Researcher: The target is the NIF system FeS cluster assembly NifU N-terminal domain-containing protein from Sphingomonadales.

Target sequence: MAEPLYTRDILKLATSIPFEERLEIADGRAEKRAPICGSQMACDVCLDDNQHITEIGLDISACALGQASAALMGQDIIGRSLPELKETLRQLKAYLAGEIEDITSWPSLMALSAARPHKGRHGAICLPFETVIAAFEAAMVAKTEALPA

Starting nanobody, numbered sequentially along the chain: QVQLVESGGGLVQPGGSLRLSCVASGFTSSEFSRASLGWFRQAPGKEREGLSLIRSKGGGSTSYSDSVKGRFTISRDNAKNTVYLQMNSLKPEDTAVYYCVAYRVIGGQRYEYWGQGTQVTVSS

Modeller: All structures and binding changes here come from a model's prediction of each variant's interface, rather than from measurement.

Researcher: The first trial is p.Leu53Tyr, in the binder's CDR2. What happens?

Modeller: It is predicted to weaken binding greatly. Leu53 rests against target Thr15, and with tyrosine the model cannot place the binder reliably. The larger, polar-tipped ring may not fit there. The starting design remains the template, the best design so far.

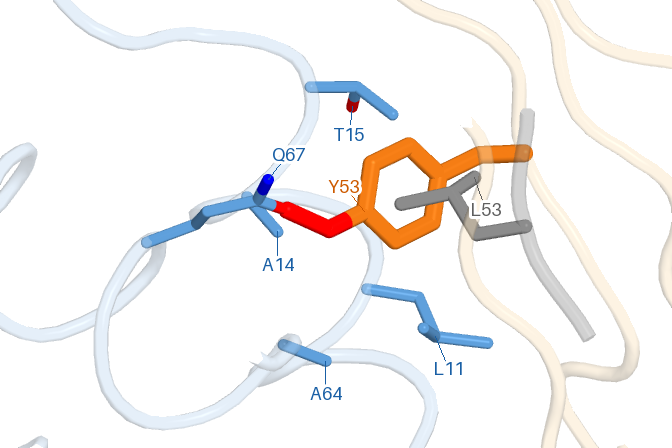
The p.Leu53Tyr site, with the old side chain gray, the new one orange, and target residues including Leu11 and Thr15 blue. In every panel, a dashed line is a polar contact in that particular model; the text counts only contacts that most of the models share.

Researcher: What about p.Leu53Val together with p.Arg110Asn in CDR3?

Modeller: The pair gives a predicted loss and is dropped. In the template, Leu53 meets target Thr15, while Arg110 lies against target Lys12 and hydrogen-bonds to Ser16. Both replacements shorten the reach, but the binding geometry is uncertain and neither can be blamed separately.

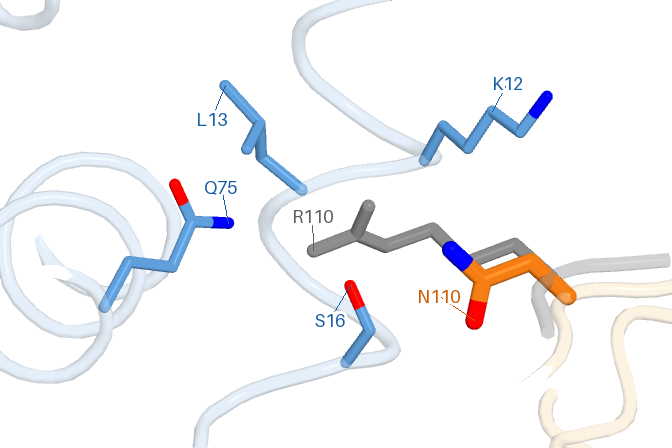
The p.Arg110Asn site near target Lys12 and Ser16, with the variant overlaid on the template's pose.

Researcher: And p.Ser36Arg in CDR1 with p.Leu53Arg?

Modeller: That brings a large predicted loss. Both original residues touch target Thr15, and no dependable arrangement emerges for the variant. Two long, positive side chains may crowd that spot, though their effects cannot be separated.

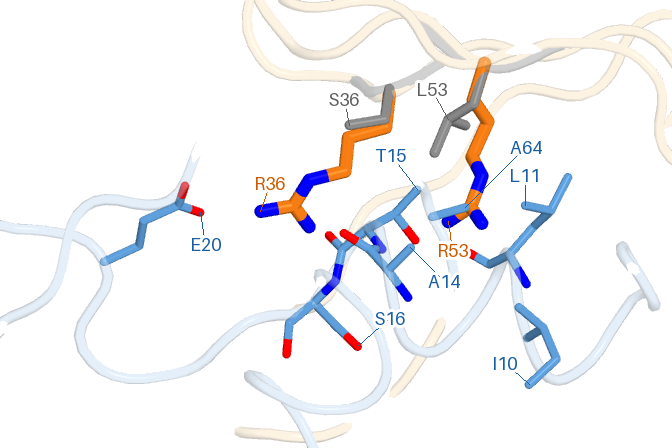
The p.Ser36Arg and p.Leu53Arg variant overlaid on the template's pose, near target Leu11, Ala14 and Thr15.

Researcher: How does p.Leu53Ser fare?

Modeller: Predicted binding is much weaker, and the binder's placement is again unresolved. Serine is small and polar, so it probably cannot replace leucine's packing against target Thr15. Together with the tyrosine result, this suggests a need for a medium-sized hydrophobic side chain.

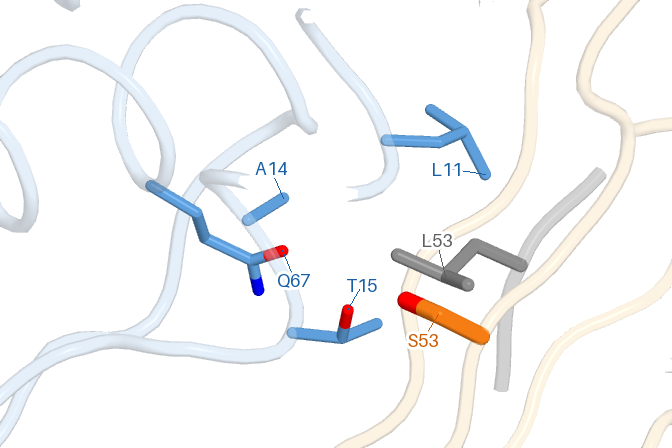
The p.Leu53Ser site with target Leu11, Ala14, Thr15 and Gln67.

Researcher: What does p.Tyr103Arg do in CDR3?

Modeller: It is predicted to weaken binding sharply, so the template stands. Tyr103 spans Leu11, Lys12 and Thr15 on a target helix. Arginine removes the ring and could bring positive charge near Lys12, but there is no trustworthy complex to confirm that explanation.

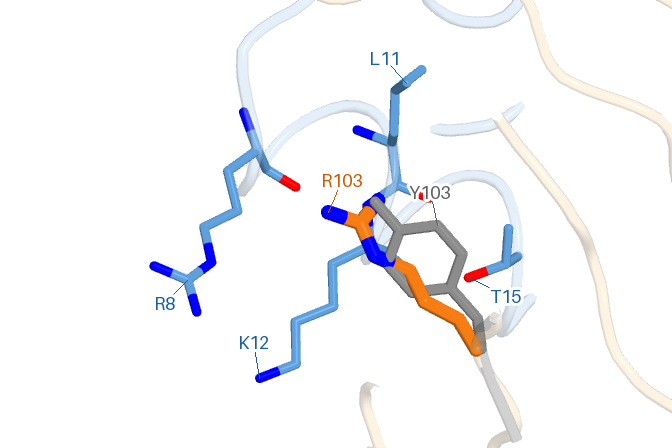
The p.Tyr103Arg variant overlaid on the template's pose, beside target Arg8, Leu11, Lys12 and Thr15.

Researcher: And p.Arg55Phe in CDR2?

Modeller: This is a predicted gain, and it becomes the template. Arg55 forms a salt bridge with target Glu20, hydrogen-bonds to the Ala14 backbone and touches Gln67. Phe55 instead lies against target Ala14, Thr15 and Gln67.

Binder Lys57 now takes up the Glu20 salt bridge and bonds to the target's Ile60 backbone. Binder Ser63 gains a hydrogen bond to target Tyr6, while binder Glu47 leaves target Pro4. Removing arginine may let its neighbours settle into better interactions.

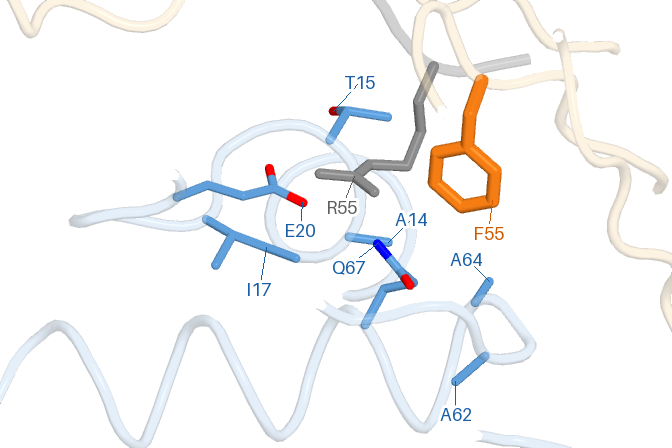
The p.Arg55Phe site with target Ala14, Thr15, Glu20 and Gln67.

Researcher: What follows from p.Glu112Trp in CDR3?

Modeller: A large predicted loss, so Glu112 stays. It forms a salt bridge with target Arg8 and rests against Lys12. Bulky, neutral tryptophan cannot pair with those positive charges, which may be why the model finds no convincing placement.

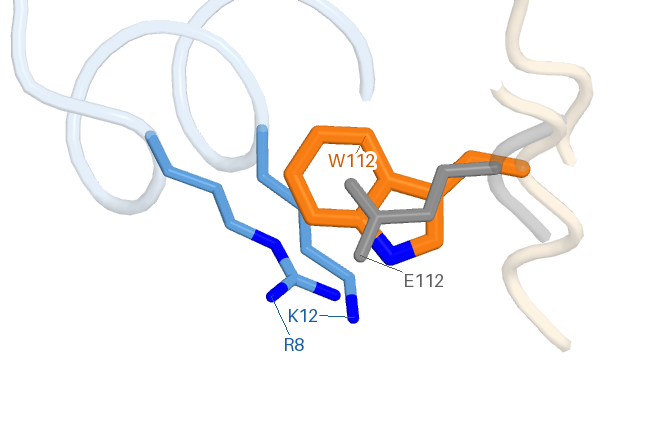
The p.Glu112Trp variant overlaid on the template's pose, beside target Arg8 and Lys12.

Researcher: How about p.Lys57Ser in CDR2?

Modeller: It is predicted to weaken binding and is not kept. Serine preserves the bond to the target's Ile60 backbone and adds one to target Ser61, but loses the Glu20 salt bridge. The binder shifts: its Arg34 pairs with target Glu21 and its Leu53 reaches Leu11, while its framework Phe40 leaves target Thr7, Arg8 and Leu11. Lysine's charge and length may help hold the overall orientation.

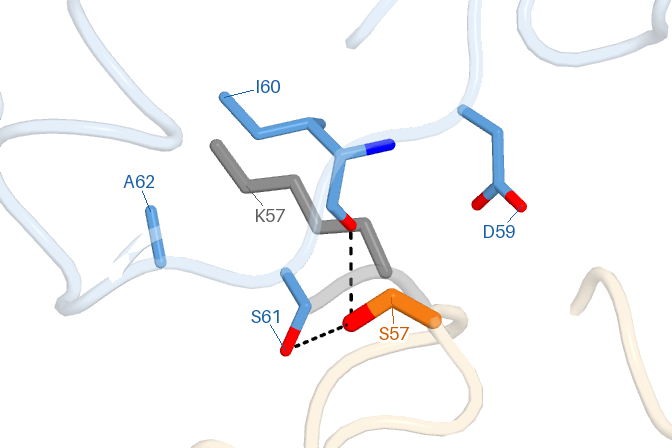
The p.Lys57Ser site near target Ile60 and Ser61, with the old binder overlaid on the new pose.

Researcher: What happens with p.Arg110Val in CDR3?

Modeller: It is predicted to strengthen binding greatly and joins Phe55 in the template. Before the substitution, Arg110 touches and hydrogen-bonds to target Ser16; valine sits against Lys12 instead. Binder Glu112 adds packing with target Arg8, while Phe55 loses touch with target Thr15. A compact hydrophobic group plausibly suits the carbon chain of Lys12 and avoids charge repulsion.

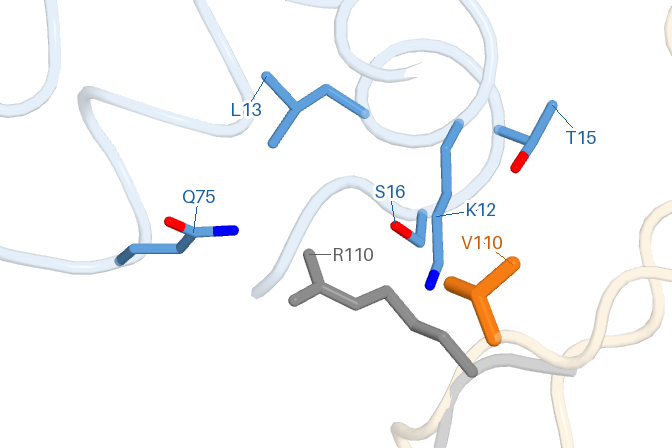
The p.Arg110Val site with target Lys12, Thr15 and Ser16.

Researcher: And p.Ser36Leu in CDR1 with p.Val110His in CDR3?

Modeller: Predicted binding falls steeply, and neither is kept. Ser36 touches target Thr15 and Val110 touches target Lys12, but their replacements have no reliable modelled position. Both are larger, so crowding at either site is possible.

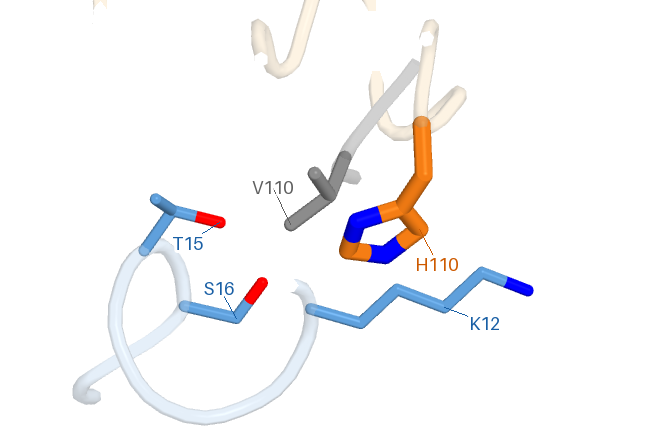
The p.Val110His site with target Lys12, Thr15 and Ser16.

Researcher: What does p.Gly58Lys do in CDR2?

Modeller: Predicted binding is essentially unchanged, so the template keeps glycine. Gly58 has no consistent target contact, whereas lysine forms salt bridges with target Glu20 and Asp59 and bonds to the Ile60 backbone. However, binder Lys57 loses its own Ile60 bond and its packing against Glu20. The neighbours may simply be trading roles.

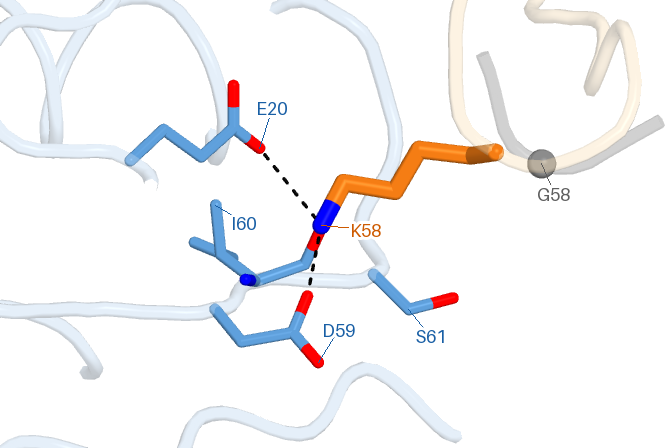
The p.Gly58Lys site with target Glu20, Asp59 and Ile60.

Researcher: How does p.Tyr103Gln fare in CDR3?

Modeller: It causes a large predicted loss, so tyrosine stays. Glutamine still touches target Lys12 and hydrogen-bonds to Thr15, but no longer covers Leu11. Binder Val110 and Glu112 also lose their packing against Lys12. Binder Leu53 and Phe55 pick up target Leu11 and Thr15 respectively, apparently without compensating. As with arginine, the missing aromatic surface seems to matter.

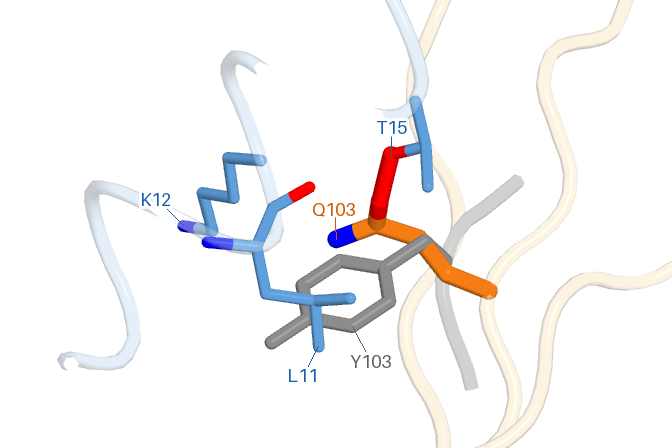
The p.Tyr103Gln site with target Leu11, Lys12 and Thr15.

Researcher: And p.Glu112Asp in the same loop?

Modeller: That is predicted to weaken binding and is set aside. Aspartate forms salt bridges with both target Arg8 and Lys12, where glutamate bridges only to Arg8, yet it loses the packing against both. Glutamate's extra length appears to count alongside its charge.

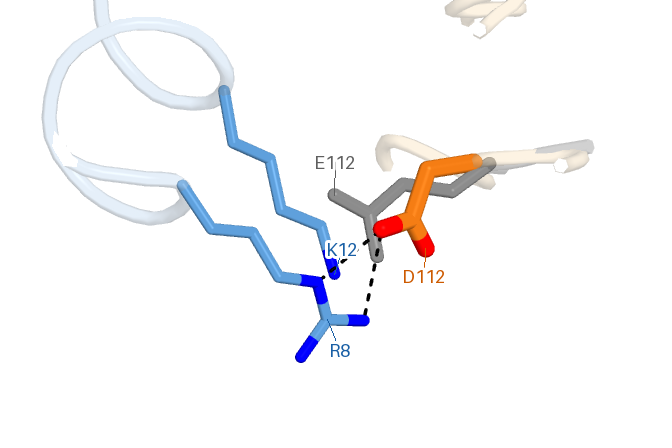
The p.Glu112Asp site with target Arg8 and Lys12.

Researcher: What about p.Gly58Lys with p.Ser61Glu, both in CDR2?

Modeller: The pair gives a predicted gain, and both enter the template. Neither replaced residue has a stable target contact in the preceding template. Lys58 now forms a salt bridge with target Asp59, while Glu61 rests against target Ser61 and hydrogen-bonds to it and to Gln67. Since Lys58 alone makes little difference, Glu61 seems necessary for the gain, though it may depend on the lysine.

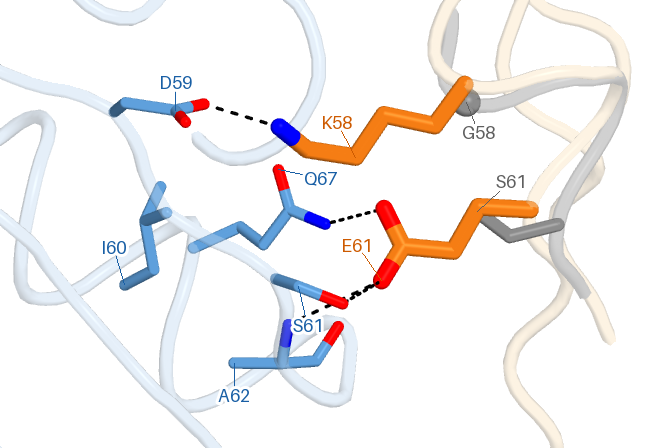
The p.Gly58Lys and p.Ser61Glu sites with target Asp59, Ser61 and Gln67.

Researcher: What happens with p.Phe55Gly in CDR2?

Modeller: Predicted binding stays about level, and the template keeps Phe55. Glycine gives up the contacts with target Ala14 and Gln67. Binder Lys57 and Glu61 lose their bonds to Gln67, and Lys57 its packing against target Glu20. Meanwhile, binder Leu53 and Ser63 gain packing with target Leu11 and Tyr6 respectively. The ring seems dispensable, so the earlier gain here probably owes more to removing arginine.

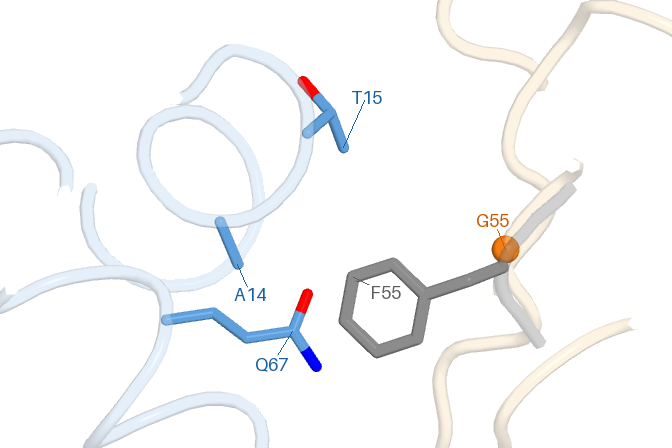
The p.Phe55Gly site with target Ala14, Thr15 and Gln67.

Researcher: Which design comes out best overall?

Modeller: The one carrying p.Arg55Phe, p.Gly58Lys, p.Ser61Glu and p.Arg110Val. It has a confidently modelled interface and a large predicted gain over the start.

Its sequence is: QVQLVESGGGLVQPGGSLRLSCVASGFTSSEFSRASLGWFRQAPGKEREGLSLIFSKKGGETSYSDSVKGRFTISRDNAKNTVYLQMNSLKPEDTAVYYCVAYRVIGGQVYEYWGQGTQVTVSS

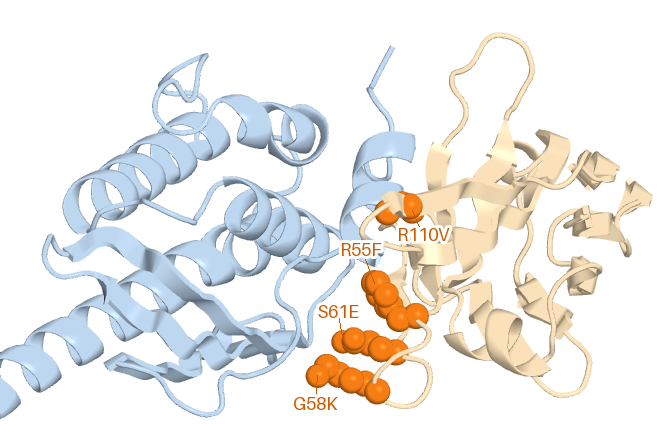
The whole final complex, with the target pale blue, the binder pale orange, and side chains that differ from the start as orange spheres.

Researcher: What does this target want from a binder?

Modeller: The predictions favor close packing along the target's Arg8 to Thr15 helix. On the binder, that means aromatic Tyr103, medium-sized hydrophobic Leu53, compact Val110, and Glu112 for both charge and reach. Small Ser36 is the cautious choice, although its replacements appear only in pairs.

In CDR2, they favor Lys57 facing target Glu20, plus Lys58 and Glu61 together facing target Asp59, Ser61 and Gln67. Position 55 accepts phenylalanine or glycine. The framework adds contacts that no trial probes directly, including Phe40 with target Leu11, the Gly50 backbone with target Tyr6, and Asp66 with target Arg121.

The predictions disfavor arginine at binder positions 55, 103 and 110, tyrosine or serine at 53, serine at 57, glutamine at 103, and tryptophan or aspartate at 112. Along the helix, they favor preserving packing over exchanging it for an extra hydrogen bond or salt bridge.